# Substitutions in a nanobody directed at high-potential iron-sulfur protein

Target, high-potential iron-sulfur protein from Pseudomonadota: MNRRHIILQTAGAVALALGGHHAASAAGVKLEESDPTAVSLGYREDTRKVDDKKYPKHAASQNCGGCQLFQGTPQAATAGCPLFAGKQVANGGWCSAWVKKA

Starting nanobody (both chains numbered sequentially): QVQLQESGGGLVQAGGSLRLSCAASGRTSGIFMMGWFRQAPGKEREFVAAIISSGISTYDADSVKGRFAISRDNAKNTVYLQMNSLKPEDTAVYYCAALAFDSDTDYGGFEMYWGQGTQVTVSS

In silico complex, binder last:
């Protein structure tokens, strides 16, 4: 099913042409920085863009690829994160719930 | 802070089932996620399953999907891991984990809390 690979619906063509709402599965979906949970946890796709004044715990050496919750190899470009219902987070990203992989 | 106590581990035959329990106590109101990790000898600790504090959203690792199910008892701050169709490769120490917000720190932030672990051994 090609639709399970579509992380976002386009407002102009795909979603409207198909009618009704297409509830995307959380698994495999890219996490957007605009996602309400992502906003509340301060998720950025690039750790270097995190606002250190807002998140004093942040260091640029912290990224999702080094996080205990990253569900991929440390070299995977993206992987699921349980905090976001398995949505795909960027390896180079970060959120305020970052914890170093043991 | 948060204390986690696991129970339910043991020896079981391949194809069998076990149910693990993890009771959280202490400052539980800040818990955002509870879950299970496991560590086999000589391997890194790996994620198994998690449940978000709302009790609705769960996420399972691919290696256990369809065989394990995490659930929560809303009244008791307790999560369960139902493990079915167990395989010898499921043999590991299983650790309960909680990700909880600790507002008492200077910065405020999430901390990961771990239980002591419970051994699961699956014999062939």
């Amino acid at each position: 099913m090609n639709r399970r690979h579509i992380i976002l619906q386009t407002a102009g063509a795909v979603a409207l042409a198909l009618g009704g709402h297409h509830a995307a599965s959380a698994a495999g979906v890219k996490l957007e920085e605009s996602d309400p949970t992502a906003v509340s946890l301060g998720y950025r796709e690039d750790t270097r863009k995190v606002d250190d004044k807002k998140y004093p715990k942040h260091a640029a050496s912290q990224n999702c690829g080094g996080c205990q919750l990253f569900q991929g190899t440390p070299q995977a470009a993206t992987a699921g994160c349980p905090l976001f219902a398995g949505k795909q987070v960027a390896n180079g990203g970060w959120c305020s719930a970052w914890v170093k992989k043991a | 802070q948060v204390q986690l106590q696991e129970s339910g581990g043991g020896l079981v035959q391949a194809g069998g089932s076990l149910r693990l329990s993890c009771a959280a106590s202490g400052r539980t109101s800040g818990i955002f996620m509870m879950g299970w990790f496991r560590q086999a000898p000589g391997k890194e600790r790996e994620f198994v399953a998690a449940i978000i504090s709302s009790g609705i959203s769960t996420y399972d690792a691919d290696s256990v999907k369809g065989r394990f199910a995490i659930s929560r008892d809303n009244a008791k701050n307790t999560v369960y891991l139902q493990m079915n169709s167990l395989k010898p490769e499921d043999t590991a120490v299983y650790y309960c984990a909680a990700l909880a917000f600790d507002s008492d720190t200077d910065y405020g932030g999430f901390e990961m809390y771990w239980g002591q672990g419970t051994q699961v051994t699956v014999s062939s």

All structures and effects described here are predictions from a structural model and have not been verified by experiment.

(1) In the starting binder, I52V/Y107F was predicted to reduce binding sharply. Binder I52, in CDR2, had grazed target P82 and L83, while Y107, in CDR3, lay against target P56 and K57. The mutant lost only a methylene and a hydroxyl, yet could not be placed reliably on the target.

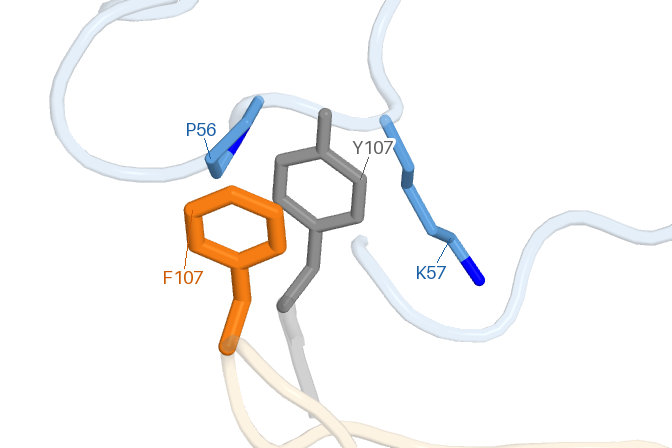
Y107F beside target P56 and K57, with the old side chain gray, the new one orange and target residues blue. Throughout, dashed lines are the polar contacts of just the one model drawn; some don't hold up in repeat predictions, and the text doesn't count them.

(2) With the incumbent, still the starting design, as the baseline, Y107R/F110S greatly lowered predicted affinity. Binder F110, in CDR3, had covered target L41, S96 and A97. No dependable pose emerged, possibly because serine left that patch bare or arginine brought positive charge near target K57.

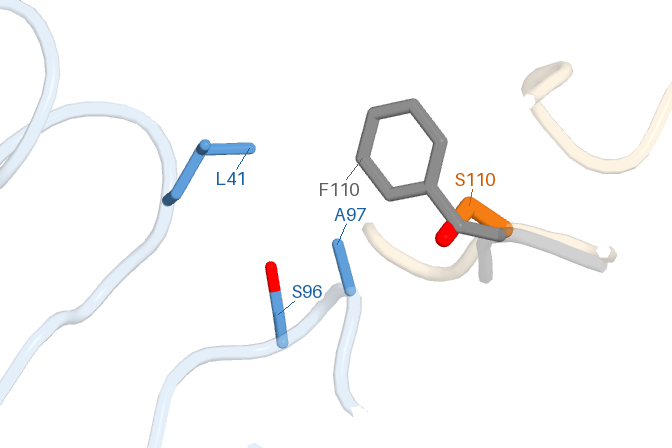
F110S overlaid on the incumbent's pose, with target L41, S96 and A97.

(3) Following I52V/Y59F, the modelled complex was far less stable, and its geometry was uncertain. Binder Y59, in CDR2, had rested on target Q71, P82 and G86. Both substitutions trimmed side chains near target P82, but the contacts did not explain so large a loss.

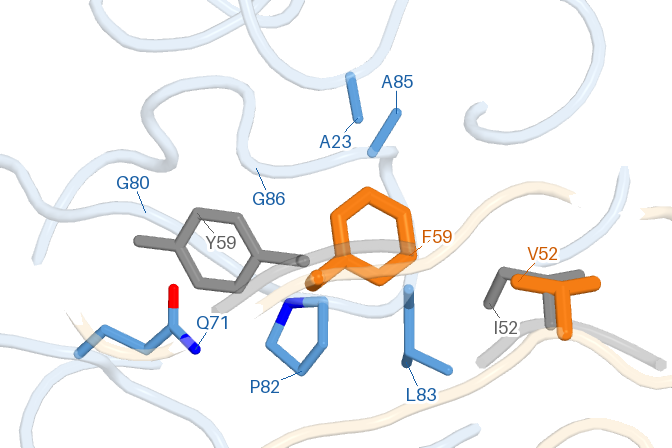
Y59F and I52V, with target residues including Q71, P82, L83 and G86.

(4) Given L99G/G109R, the binder was expected to bind far worse. In CDR3, L99 had packed against target L83, and G109 had skimmed target K57. Removing a hydrophobic side chain or placing arginine near lysine could each account for the lack of a clear binding mode.

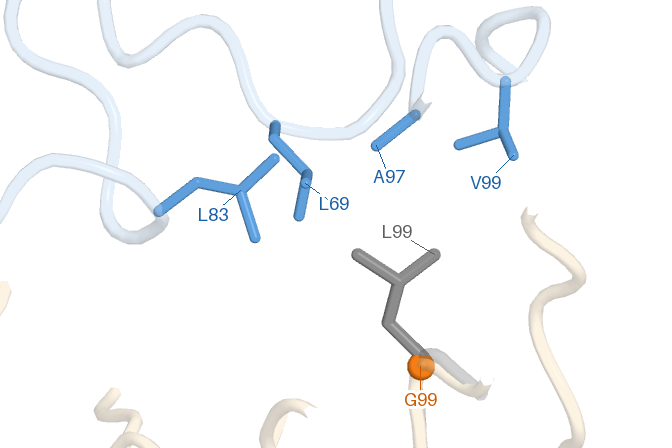
L99G overlaid on the incumbent's pose, with target L69, L83, A97 and V99.

(5) In this binder, I52V/Y59L/G109A left predicted binding about the same, and the incumbent was retained. In a shifted pose, binder L59 kept target P82 and G86 but lost Q71, V52 brushed only target P82, and A109 packed against target K57. Gains and losses may have cancelled. In this combination, neither isoleucine at 52 nor tyrosine at 59 was essential.

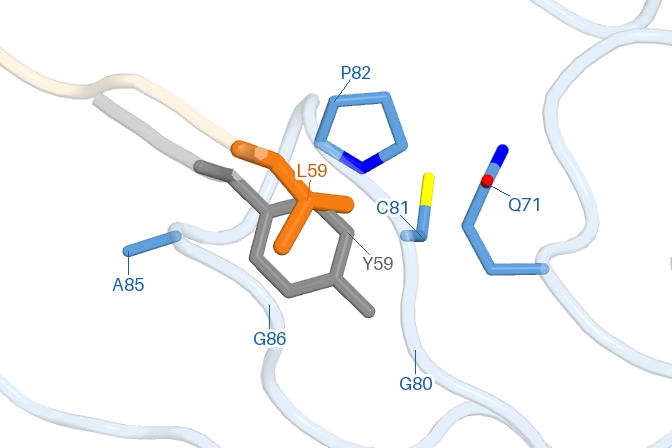
Y59L, with target residues including Q71, P82 and G86.

(6) Relative to the incumbent, G109R/F110W/M112L lowered computed affinity steeply and gave no reliable pose. Binder M112, in CDR3, had contacted target V99. Branched leucine there, a larger ring at 110, or repulsion between binder R109 and target K57 could have been responsible.

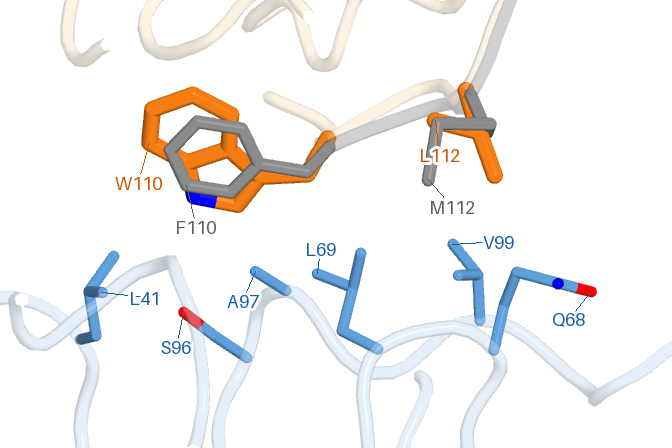
F110W and M112L overlaid on the incumbent's pose, with target residues including L41, S96, A97 and V99.

(7) After F32Q/F110W, the complex was predicted to be much less stable, with no settled arrangement. Binder F32, in CDR1, had made a hydrophobic contact with target L83. Polar glutamine probably suited that leucine poorly, and tryptophan may have crowded target S96 and A97.

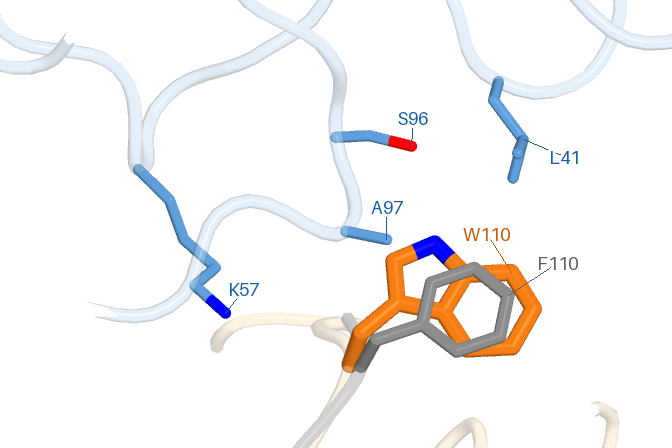
F110W overlaid on the incumbent's pose, with target L41, K57, S96 and A97.

(8) With F32M/G109I/F110I, the binder was expected to bind much more weakly. Its position was unresolved even though all three new side chains were hydrophobic. This suggested that shape mattered near target L83, K57 or A97, or that two β-branched residues in a row strained CDR3.

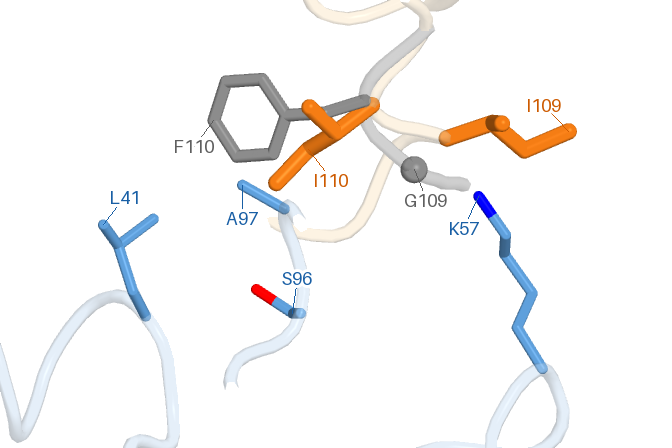
F110I and G109I overlaid on the incumbent's pose, with target L41, K57, S96 and A97.

(9) In this binder, F32V/A50I/L99F greatly reduced predicted binding and left no trustworthy pose. Binder F32 and L99 had both touched target L83, whereas A50, in CDR2, had no consistent target contact. Shrinking one side chain and enlarging two may have distorted the surface that received L83.

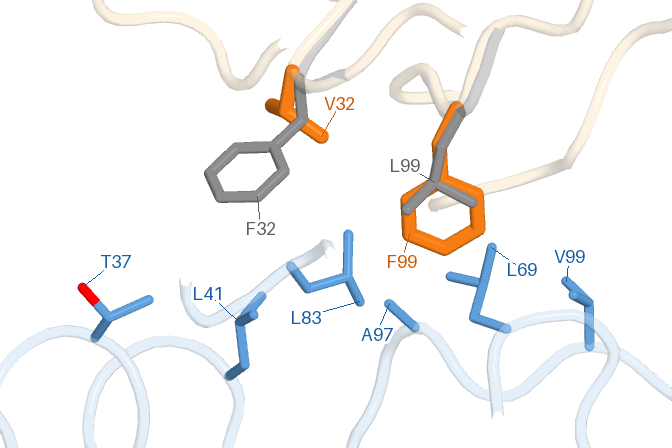
L99F and F32V overlaid on the incumbent's pose, with target residues including L69, L83 and V99.

(10) Against the incumbent, F32L/S103T/F110L lowered modelled affinity severely. Binder S103, in CDR3, had made no lasting target contact, so the likelier cause was the loss of a ring facing target L83 or target L41, S96 and A97. The pose was too uncertain to show new contacts.

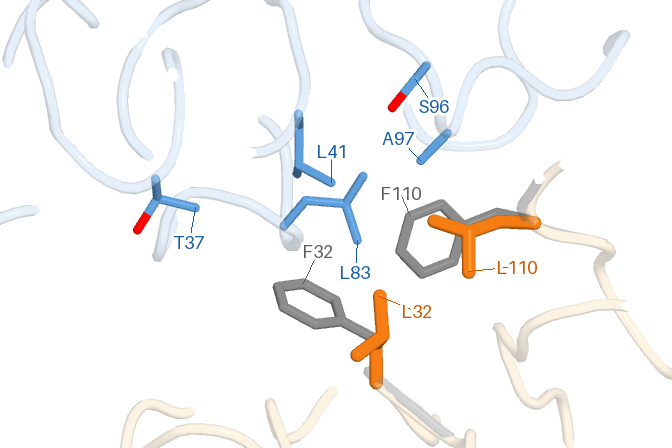
F110L and F32L overlaid on the incumbent's pose, with target residues including L41, L83, S96 and A97.

(11) Following F32L/G109D, the modelled complex was more stable, and this mutant became the incumbent. Binder L32 kept the contact with target L83, while D109 packed against target K57 and formed a salt bridge with it. The pose shifted: binder E111 lost its own salt bridge to K57, Y107 lost contact with that lysine, and F110 left target L41. The new charge pair may have helped, but neither substitution was tested alone.

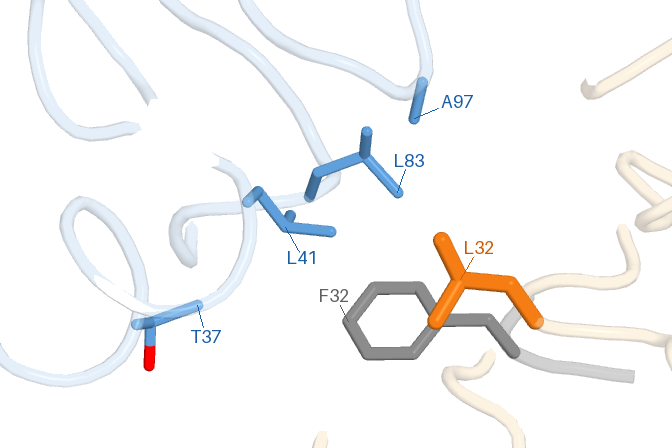
F32L, with target T37, L41, L83 and A97.

(12) Given S29F/Y107P/D109E, the new incumbent was expected to bind far worse. The pose moved, and neither P107 nor E109 held a steady contact, whereas their predecessors had engaged target P56 and K57, respectively. Binder position 29, in CDR1, stayed off the interface. Glutamate preserved the charge, so charge alone apparently did not secure the salt bridge.

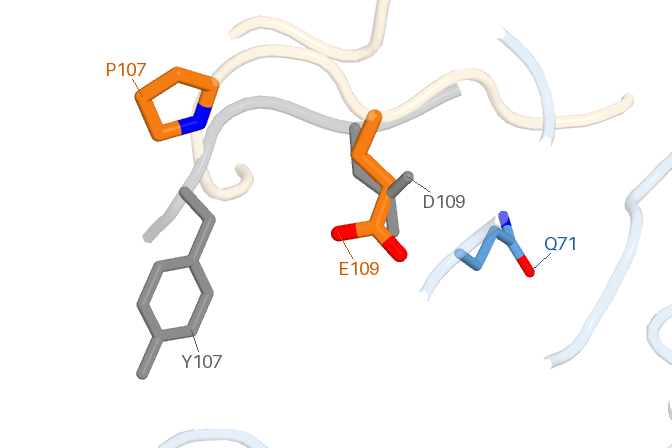
D109E and Y107P, with target Q71 and the incumbent overlaid on the mutant's pose.

(13) In this binder, L32Y/I52V/F110G sharply reduced predicted binding, and no credible pose was found. Binder L32 and I52 had both packed against target L83, and F110 against target S96 and A97. Glycine removed the ring entirely, while the other substitutions may have spoiled the fit around L83.

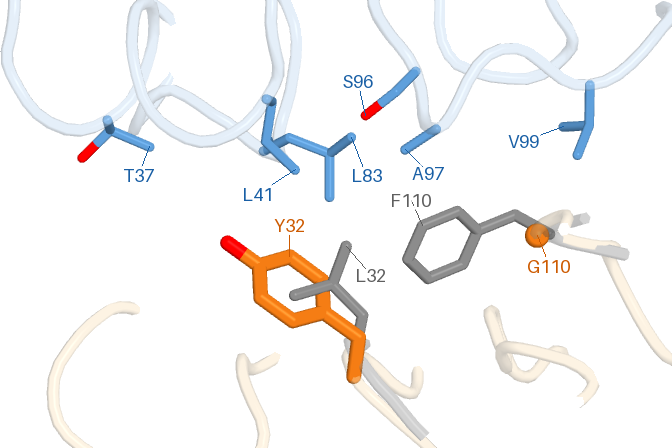
F110G and L32Y overlaid on the incumbent's pose, with target residues including L83, S96 and A97.

(14) With the incumbent as the baseline, I52M/Y107G/D109N greatly lowered computed affinity and left the docking unclear. Neutral asparagine could not form the salt bridge to target K57, and glycine removed the side chain on target P56, perhaps also loosening CDR3. Flexible methionine may have fitted target L83 less well.

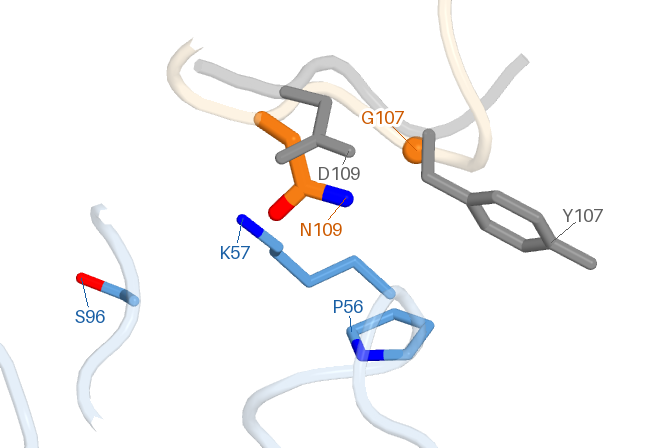
D109N and Y107G overlaid on the incumbent's pose, with target P56, K57 and S96.

(15) After Y59I/F110L, the predicted complex was far less stable and adopted a different pose. Binder residue 59 moved from target Q71, P82, A85 and G86 to S96 and A97, while binder residue 110 moved from that pair to target Q68 and L69. One or both rings may therefore have helped orient the nanobody.

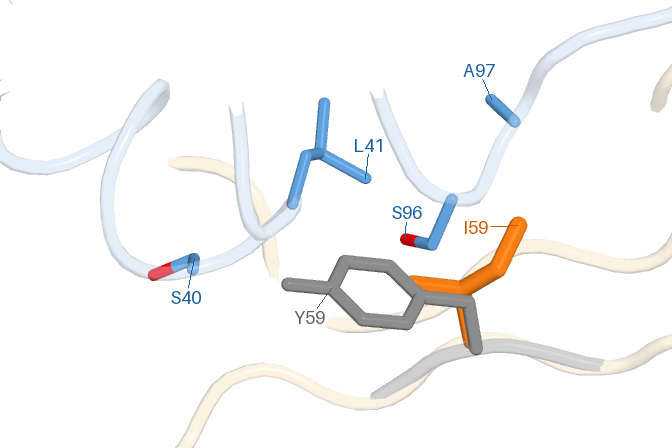
Y59I, with target S40, L41, S96 and A97 and the incumbent overlaid on the mutant's pose.

(16) Carrying Y59F/L99H, the binder was expected to bind much worse and could not be positioned with confidence. Binder L99 had lain against target L83 and V99, a nonpolar setting probably ill suited to histidine. Y59F, shared with mutant 3, may also have contributed.

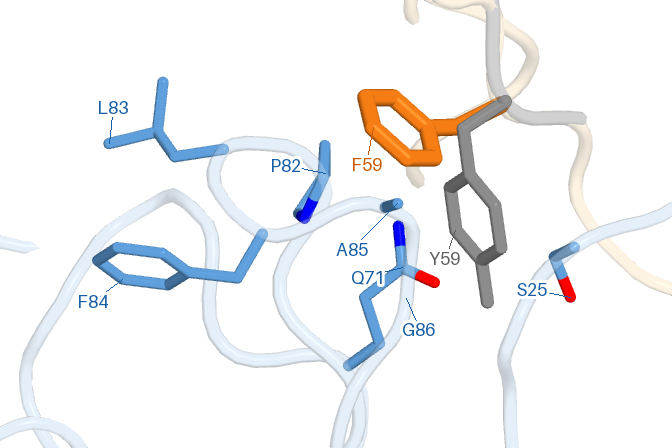
Y59F overlaid on the incumbent's pose, with target residues including Q71, P82, A85 and G86.

(17) In this binder, I52L/Y107P/D109G boosted predicted binding, and the mutant became the incumbent. Binder L52 stayed on target L83, and P107 contacted both target P56 and K57, where tyrosine had reached only P56. The restored G109 gave up the salt bridge and merely grazed K57. Proline had fared badly alongside E109 and F29 in mutant 12, so its rigid backbone may have needed a flexible glycine nearby, although a better fit of L52 could also explain the gain.

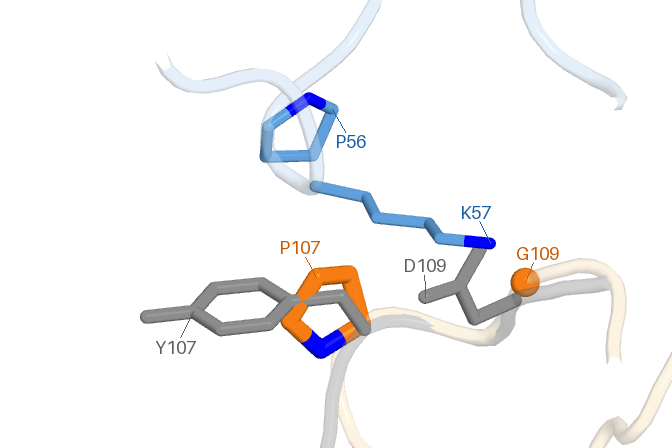
Y107P and D109G, with target P56 and K57 and the previous incumbent overlaid on the mutant's pose.

Mutant 17 was the best design overall. It differed from the start by F32L/I52L/Y107P, had a confidently modelled interface, and was predicted to bind far better.

Final nanobody: QVQLQESGGGLVQAGGSLRLSCAASGRTSGILMMGWFRQAPGKEREFVAAILSSGISTYDADSVKGRFAISRDNAKNTVYLQMNSLKPEDTAVYYCAALAFDSDTDPGGFEMYWGQGTQVTVSS

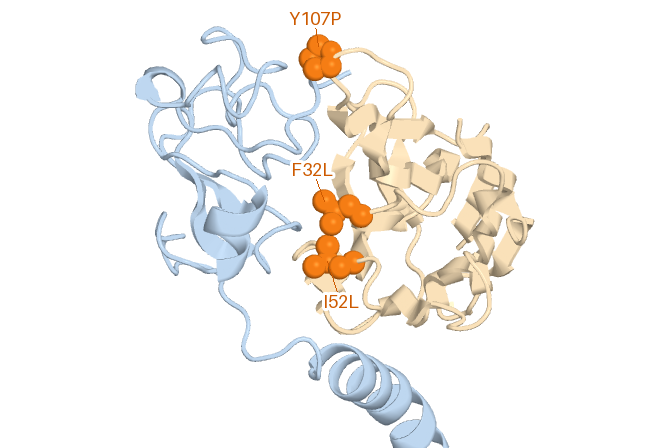
The final complex, with the target pale blue, the binder pale orange and side chains that differ from the start as orange spheres.

The predictions favored a closely fitted, largely nonpolar interface. Binder L32, M33, L52 and L99 surrounded target L83, and M112 lay against target Q68, L69 and V99. Aromatic binder residues supplied much of the rest: F110 on target S96 and A97, Y59 on target P82, A85 and G86, framework F47 on target Q71 and P82, and framework F37 and W114 on target Q68. At target P56 and K57, the compact binder pair P107 and G109 sufficed without a salt bridge.

The predictions disfavored every mutant that replaced binder F110 or L99, placed a polar side chain at 32, or put arginine at 109. At position 59, leucine was tolerated once, whereas phenylalanine and isoleucine appeared only in much poorer mutants. Because every mutant combined substitutions, these preferences remain inferences, and F32L and Y107P each accompanied both a large predicted loss and a gain.